# Mutating a minibinder against an NmrA-like domain-containing protein

The target, from an NmrA-like domain-containing protein of Hypocreomycetidae: MADPTPIPIILCGKTEFVGEKVIEALKPEIEVVHFILPGESGKVIIPELLRGNPPPSHPDLSTIGSGNYTRIPEAVVLGGAFEYEDIETLRDAVKAVDGSLGVSWIRQDTNLPAPPVTSPEYPKLMTKRTKEAIIELKRNGKLDRKTDRVEWY

The starting design, an 83-residue minibinder: HEHMSEGERERERERRRLRLGVEVVLQIAAYYGLRDSPAARAIKAEPTRENLRIVLRALIAYASRTNGDDAELVARQYRRMFN

Modelled complex:
Amino acid sequence: MADPTPIPIILCGKTEFVGEKVIEALKPEIEVVHFILPGESGKVIIPELLRGNPPPSHPDLSTIGSGNYTRIPEAVVLGGAFEYEDIETLRDAVKAVDGSLGVSWIRQDTNLPAPPVTSPEYPKLMTKRTKEAIIELKRNGKLDRKTDRVEWY
Amino acid sequence: HEHMSEGERERERERRRLRLGVEVVLQIAAYYGLRDSPAARAIKAEPTRENLRIVLRALIAYASRTNGDDAELVARQYRRMFN
Repeated sequence: MADPTPIPIILCGKTEFVGEKVIEALKPEIEVVHFILPGESGKVIIPELLRGNPPPSHPDLSTIGSGNYTRIPEAVVLGGAFEYEDIETLRDAVKAVDGSLGVSWIRQDTNLPAPPVTSPEYPKLMTKRTKEAIIELKRNGKLDRKTDRVEWY
Repeated sequence: HEHMSEGERERERERRRLRLGVEVVLQIAAYYGLRDSPAARAIKAEPTRENLRIVLRALIAYASRTNGDDAELVARQYRRMFN
């Protein structure tokens, strides 16, 4: 059976435990090629993934994601652990490697209602909103990897 | 804030790490239906690094009884937080 080609993305989050469950829930529409943990690793890993390269060695390198690094990511999705300053640092790191690399950075909209972070409904709702946001951005031509922008889920 | 000393920056980073650690441990506990356990309530009431370590070690043991792949992910989280 022929399936639509999944949208390749980078997912950033607090833990591989939750990250693996989100990766599975985003299938089949979305392929997470690699997962990024908080800290310094994203600054060196994300630019390489956007260039179509495997991640460089790093102490905080995650072990989850499809590993299909020739699938160049069309978006970077960031969980609530990534604050404005964190995201600015990552965007600056990408621009420093190649100023022509654009990508859509998709953040959680914390103004929208949500259950408590510790509720089992929280990751279900965030996964649903993430999937909807990515599909809508793709439909609207905003996942073109040319324009650096911040979007919301 | 006009500027922060190096000591003040270190304390703020530690507070942020502690808050993140509490959220992480509680999310794992919630996955196993242990959100309202005495251990989970204790770290919400007294969020200390030692309490996080104790609860996370217990979660590794719990995960090991149910799903080996989950146990490895929880153990990796422990190593990232506590070496």

The site centers on a target helix bearing the hydrophobic Phe17 among the charged Glu16, Glu20 and Lys21. Target loops supply Lys14, Thr15, Leu37, Thr63 and the stretch from Val117 to Pro120. The binder meets this surface with helices 1 and 4, both of which touch Phe17.

All structures here are modeled, so every effect on binding is a prediction rather than a measurement. Each candidate is made from, and compared with, the baseline: the best design so far.

## R80K

Binder Arg80, on helix 4, forms a salt bridge with target Glu16 and rests against Leu37. Replacing it with lysine is predicted to impair binding, and the complex can no longer be modeled with confidence. Since lysine keeps the charge, arginine's longer reach or broad guanidinium group probably matters.

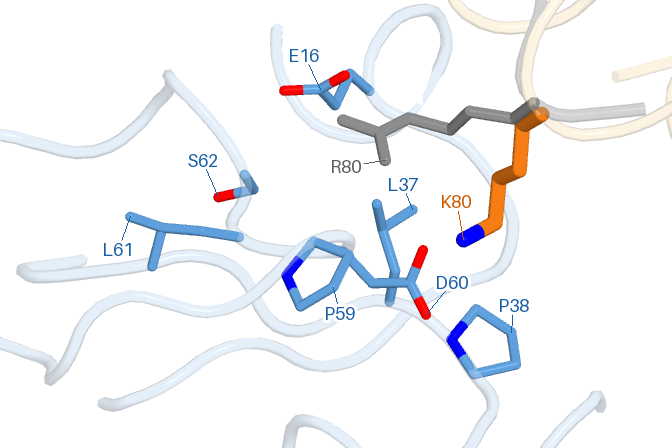
R80K, overlaid on the baseline pose near target Glu16 and Leu37, with the old side chain gray, the new one orange and target residues blue. In every panel, a dashed line is a polar contact in that particular model; some don't hold up in repeat predictions, and the text doesn't count them.

## L73A

Leu73, on binder helix 4, lies against target Phe17 and Glu20. Alanine here is disfavored by the calculation, and the binder's placement becomes uncertain. A lone methyl group likely leaves part of the aromatic ring uncovered.

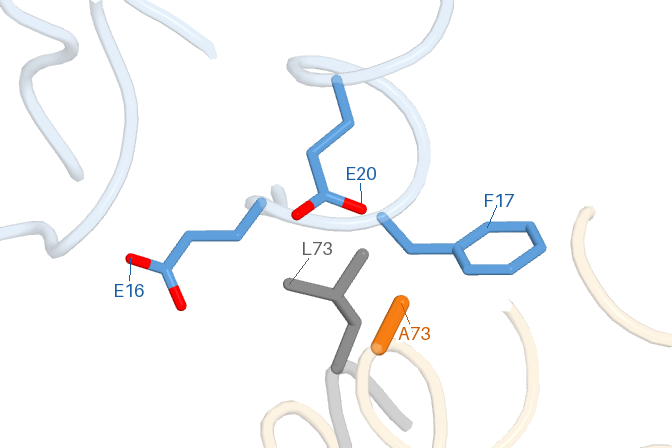
L73A beside target Glu16, Phe17 and Glu20.

## Y32G and D70G

Binder Tyr32 (helix 1) and Asp70 (helix 4) both touch target Phe17, and Asp70 also pairs with Lys21. Changing both to glycine is predicted to be deleterious. No reliable pose emerges. Lost side-chain contacts and glycine's tendency to destabilize helices could contribute at either position.

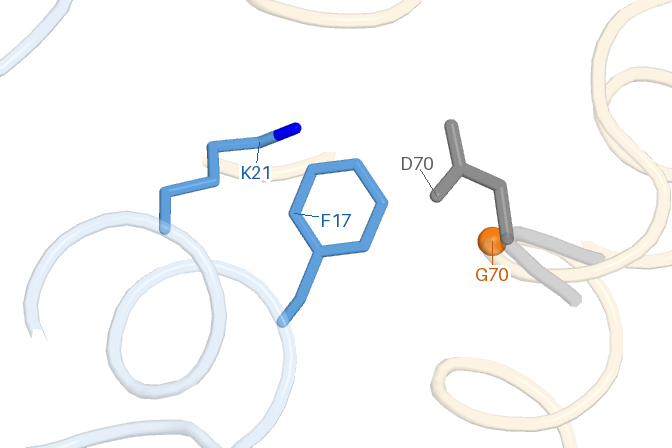
D70G with target Phe17 and Lys21.

## R35F and D70A

Arg35, in a binder loop, only grazes target Thr118, Ser119 and Pro120, while binder Asp70 contacts Phe17 and Lys21. Introducing phenylalanine and alanine, respectively, is predicted to impair binding. The bound arrangement is uncertain. Removing the charge that pairs with Lys21 is a plausible cost, but it cannot be separated from the effect of R35F.

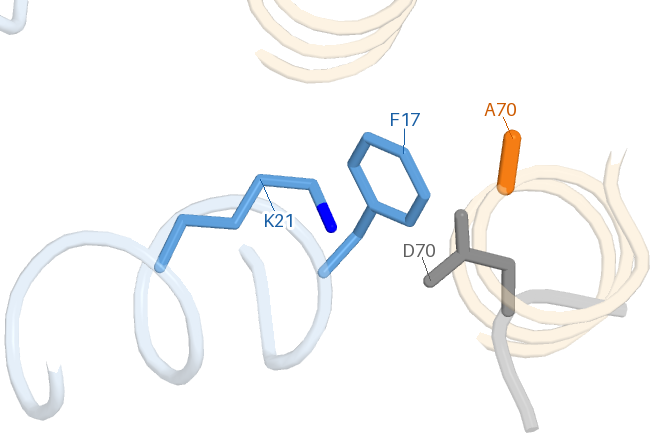
D70A, overlaid on the baseline pose, with target Phe17 and Lys21.

## L26K and R76E

On binder helix 1, Leu26 brushes target Thr118. On helix 4, Arg76 forms a salt bridge with target Glu16 and a hydrogen bond with Thr63. The calculation disfavors L26K with R76E and yields no dependable pose. The new glutamate may repel Glu16, although the lysine could also contribute.

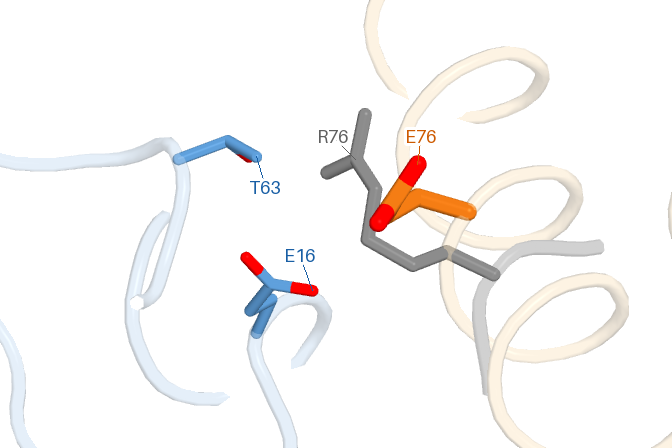
R76E near target Glu16 and Thr63.

## R35Y

This candidate puts tyrosine in place of binder Arg35, which skims the target loop from Thr118 to Pro120. The mutation is predicted to improve binding. Tyr35 settles against Thr118, suggesting that a rigid ring offers this uncharged loop a better packing surface than a flexible, charged chain. R35Y enters the baseline.

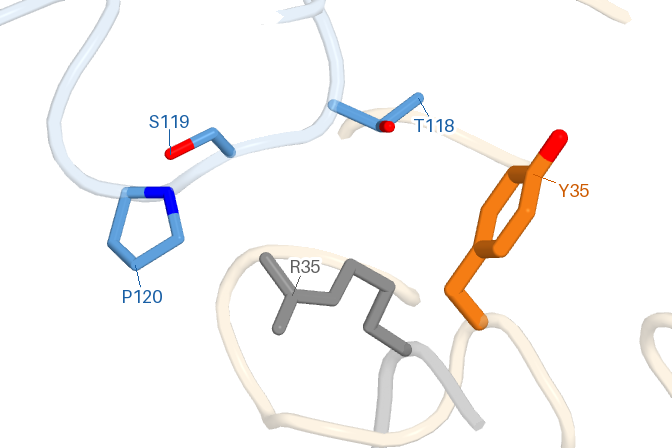
R35Y beside target Thr118, Ser119 and Pro120.

## Q27R and R80Y

In the new baseline, Gln27 on binder helix 1 touches target Val18. Binder Arg80 contacts Glu16 and Leu37 and hydrogen-bonds to the backbone of target Leu61. Together, Q27R and R80Y are predicted to be strongly deleterious, and the binder cannot be placed reliably. Tyrosine cannot preserve the salt bridge, and arginine may crowd position 27.

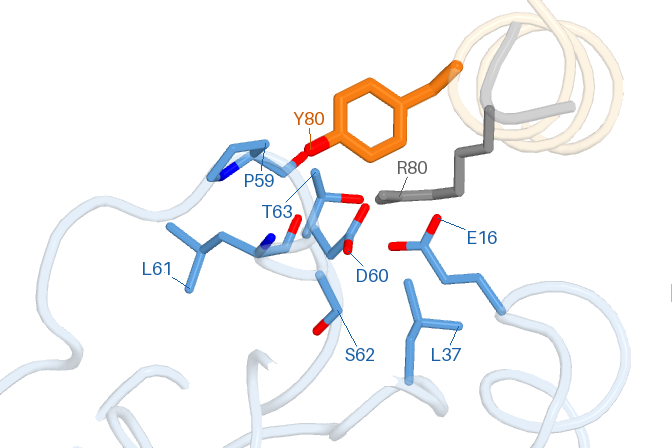
R80Y, overlaid on the baseline pose, near target Glu16, Leu37 and Leu61.

## V24A

Val24, on binder helix 1, sits against target Lys14 and Thr15. Trimming it to alanine is predicted to be neutral. Ala24 retains the Lys14 contact, so the lost contact with Thr15 appears dispensable. The baseline keeps valine.

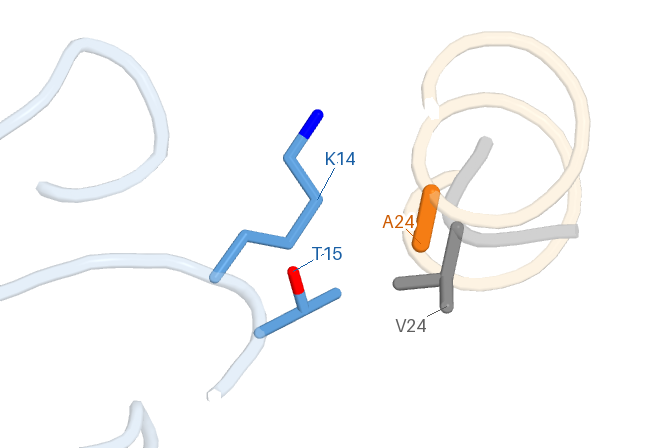
V24A with target Lys14 and Thr15.

## V24W

The same binder valine, next to target Lys14 and Thr15, now becomes tryptophan. This is strongly disfavored by the calculation, which finds no convincing pose. Given that alanine is tolerated, the space is probably too tight for an indole ring.

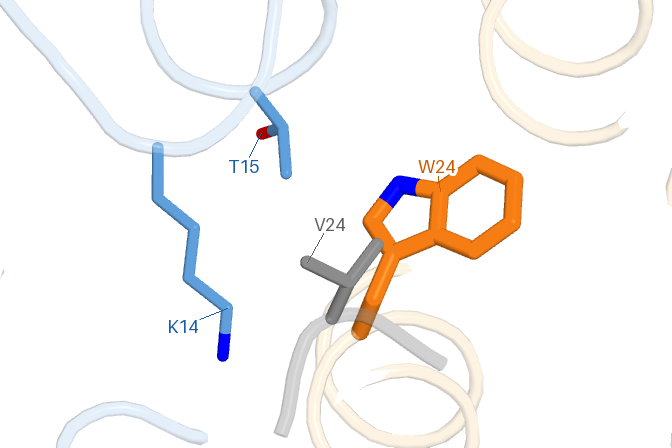
V24W with target Lys14 and Thr15.

## L73Q

Binder Leu73 touches target Glu16, Phe17 and Glu20 in this baseline. Glutamine in its place is predicted to impair binding. Gln73 lies against Glu20 and hydrogen-bonds to it, but loses the packing on Glu16 and Phe17. The polar bond apparently does not repay the loss of hydrophobic contact.

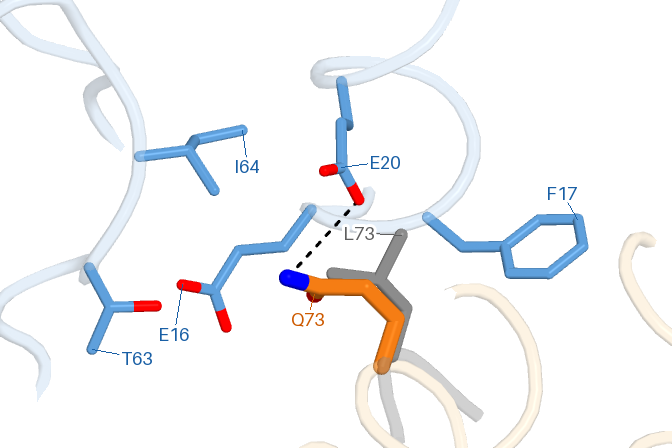
L73Q among target Glu16, Phe17 and Glu20.

## V74E and R80Q

On binder helix 4, Val74 touches target Phe17, while Arg80 engages target Glu16, Leu37 and Leu61. Combining V74E with R80Q is predicted to impair binding severely, and leaves the pose unresolved. A carboxylate is costly to bury beside a nonpolar ring, and glutamine cannot form a salt bridge; either could be responsible.

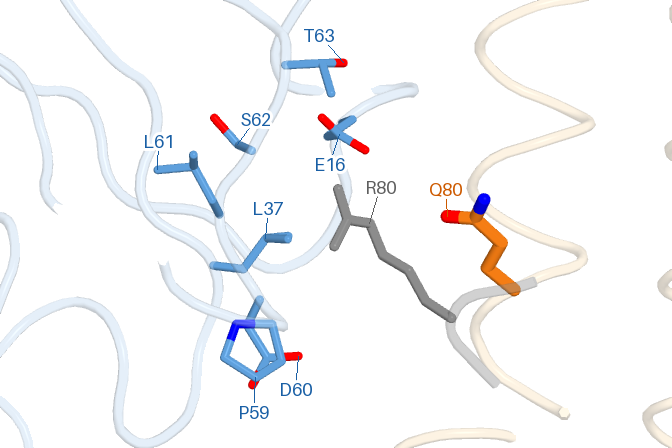
R80Q, overlaid on the baseline pose, near target Glu16, Leu37 and Leu61.

## L73S

Serine replaces binder Leu73 at its contact with target Glu16, Phe17 and Glu20. The mutation is predicted to be deleterious. Ser73 still touches Phe17 and hydrogen-bonds to Glu20, while binder Tyr31 gains a hydrogen bond to Lys21 and binder Arg76 a salt bridge to Glu20. Taken with alanine and glutamine, this suggests that leucine's nonpolar bulk is worth more here than added polar contacts.

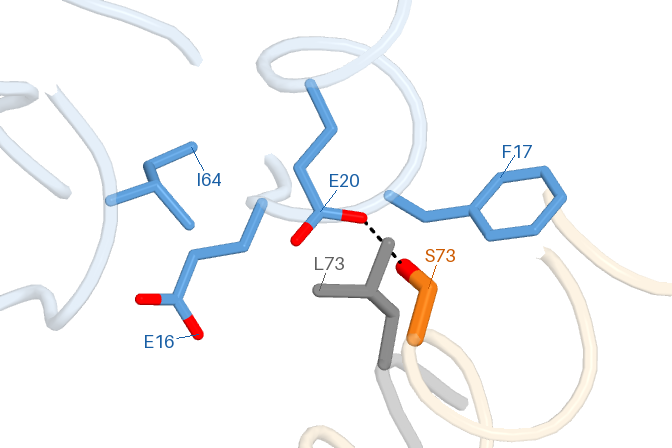
L73S among target Glu16, Phe17 and Glu20.

## L20K and L73V

Leu20, on binder helix 1, rests on target Lys14, and binder Leu73 on Glu16, Phe17 and Glu20. The calculation strongly disfavors changing them to lysine and valine, respectively. Without a trustworthy pose, the reasons are tentative: Lys20 may repel Lys14, and valine is both shorter than leucine and less suited to a helix.

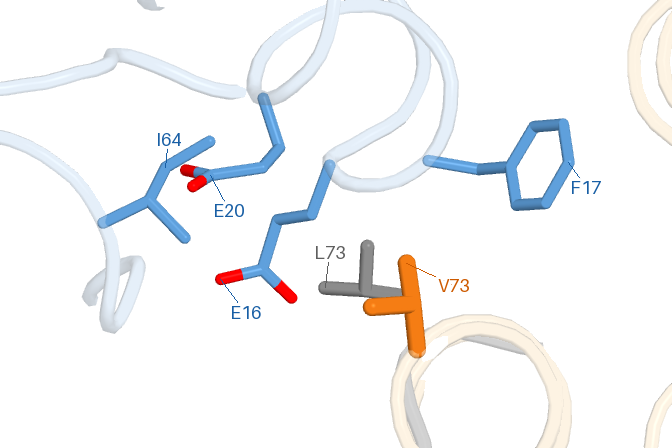
L73V, overlaid on the baseline pose, with target Glu16, Phe17 and Glu20.

## D69R

Asp69, on binder helix 4, has no consistent contact with the target. Arginine here is predicted to improve binding greatly. Arg69 packs against target Glu20 and forms a salt bridge with it. Elsewhere, binder Arg16 gains a hydrogen bond to the backbone of target Ala81, and binder Arg76 packs against Glu16 and takes over the Leu61 backbone hydrogen bond from Arg80.

The likely explanation is that a long, positive side chain reaches an acidic residue that a short, negative one could only repel. D69R joins R35Y in the baseline.

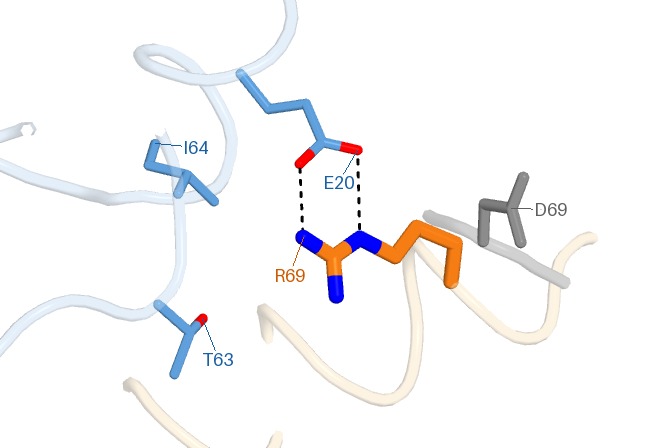
D69R near target Glu20, Thr63 and Ile64.

## A30I and R69N

Ala30, on binder helix 1, touches target Thr118, and binder Arg69 pairs with Glu20. A30I with R69N is predicted to be strongly deleterious. Ile30 still touches Thr118, but Asn69 makes no lasting contact, and binder Arg16 loses its links to target Ala81 and Asp86. The missing Glu20 salt bridge is a likely cause, though isoleucine's bulk may add to the cost.

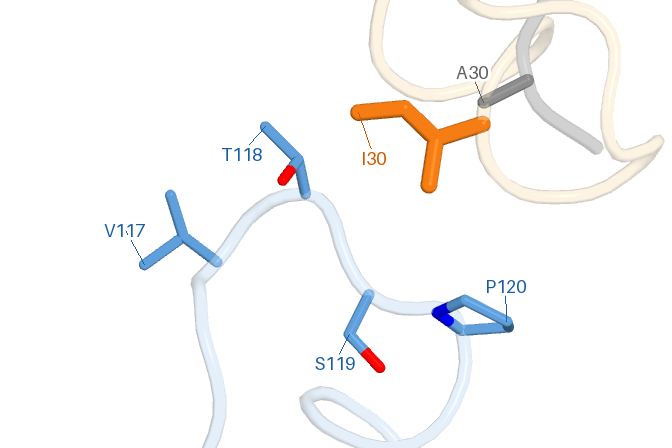
A30I beside the target loop from Val117 to Pro120.

## I28A and R76E

Ile28, on binder helix 1, contacts target Phe17, while binder Arg76 engages Glu16, Leu61 and Thr63. Pairing I28A with R76E is predicted to impair binding sharply. Ala28 still reaches Phe17, but Glu76 retains only a glancing contact with Thr63, and binder Arg16 loses Ala81 and Asp86. New contacts from binder Glu23 and Gln27 do not compensate. Charge reversal near Glu16 is again a suspect, though again not isolated.

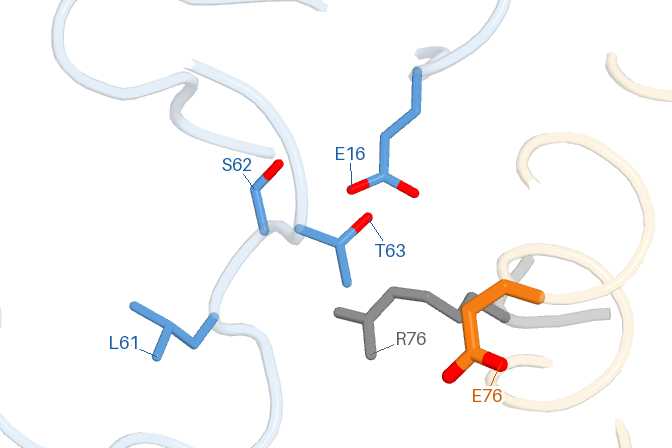
R76E near target Glu16, Leu61, Ser62 and Thr63.

## V24A and Y32L

On binder helix 1, Val24 touches target Lys14 and Thr15, and Tyr32 touches target Phe17. Changing them to alanine and leucine, respectively, is predicted to be beneficial. Ala24 keeps Lys14, and Leu32 keeps Phe17. Binder Leu20, Glu23 and Leu26 gain packing against target Ala81, Val117 and Thr118, respectively, while binder Ala30 leaves Thr118 and Arg76 loses its bond to Leu61.

The smaller side chains may let helix 1 seat differently. V24A alone is neutral on an earlier baseline, which points toward Y32L or the combination without settling the matter. Both mutations are carried forward.

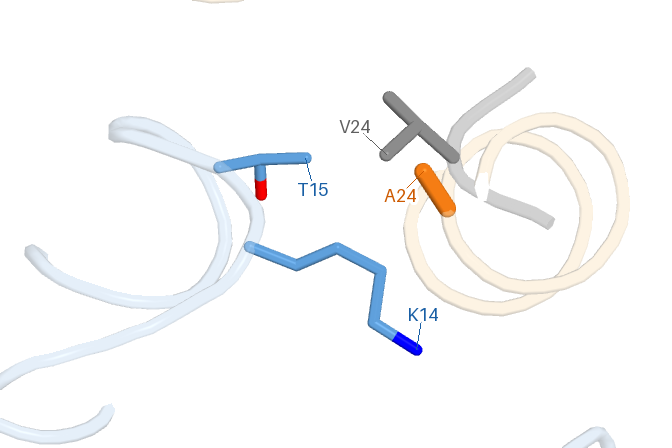
V24A beside target Lys14 and Thr15.

## L20K and R69E

Binder Leu20 now rests on target Ala81, and binder Arg69 still pairs with Glu20. L20K with R69E is disfavored by the calculation. Lys20 scarcely reaches target Lys14, and Glu69 brings a negative charge close to Glu20. Binder Arg16 loses target Ala81, Glu83 and Asp86, although binder Arg80 regains bonds to Glu16 and Leu61. Repulsion and lost packing may both contribute, and the baseline is unchanged.

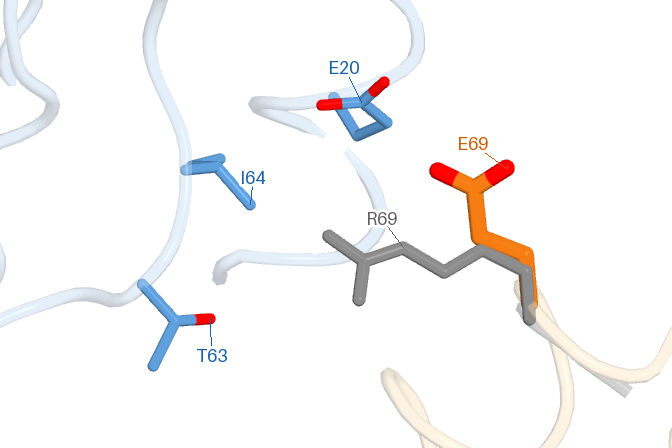
R69E near target Glu20, Thr63 and Ile64.

## V24A, Y32L, R35Y and D69R together

The best design in the series carries these four mutations. It has a confidently modeled interface and is predicted to bind far better than the starting design.

Its sequence: HEHMSEGERERERERRRLRLGVEAVLQIAAYLGLYDSPAARAIKAEPTRENLRIVLRALIAYASRTNGRDAELVARQYRRMFN

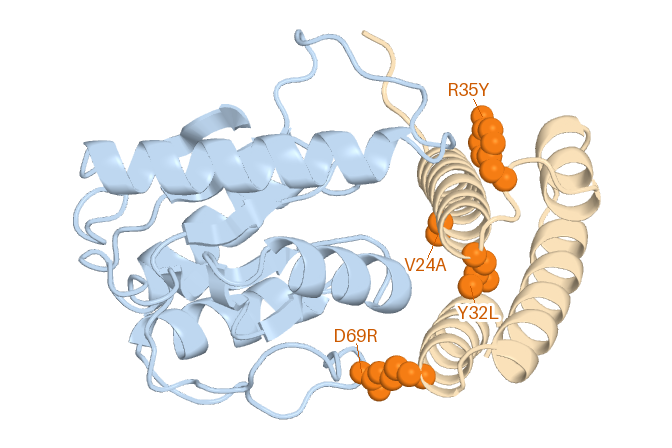
The final complex, with the target pale blue, the binder pale orange and the side chains that differ from the start as orange spheres.

## What this target wants from a binder

The predictions favor a largely hydrophobic collar around target Phe17, formed by binder Ile28, Tyr31, Leu32, Leu73 and Val74. The evidence is clearest at position 73, where leucine is preferred to alanine, serine and glutamine. Binder position 24 suits a small side chain, and tyrosine is favored over arginine at 35, against the target loop from Thr118 to Pro120.

Around this core, the calculations favor complementary charges. Binder Arg69 pairs with target Glu20, and likewise Arg76 with Glu16, Asp70 with Lys21 and Glu23 with Lys14. Binder Arg16 and Arg19 reach target Glu83, with Arg16 also meeting Asp86. Of these pairings, only that of Arg69 is supported by a single mutation. Arginine is also preferred to lysine at binder position 80, which in the final model touches target Leu37 and hydrogen-bonds to the Pro38 backbone.

The predictions argue against tryptophan at binder position 24 and small or polar residues at 73, even when these add hydrogen bonds. Less directly, the double mutants caution against acidic residues at 69, 74 or 76, lysine at 20, and stripping the side chains from 32 and 70.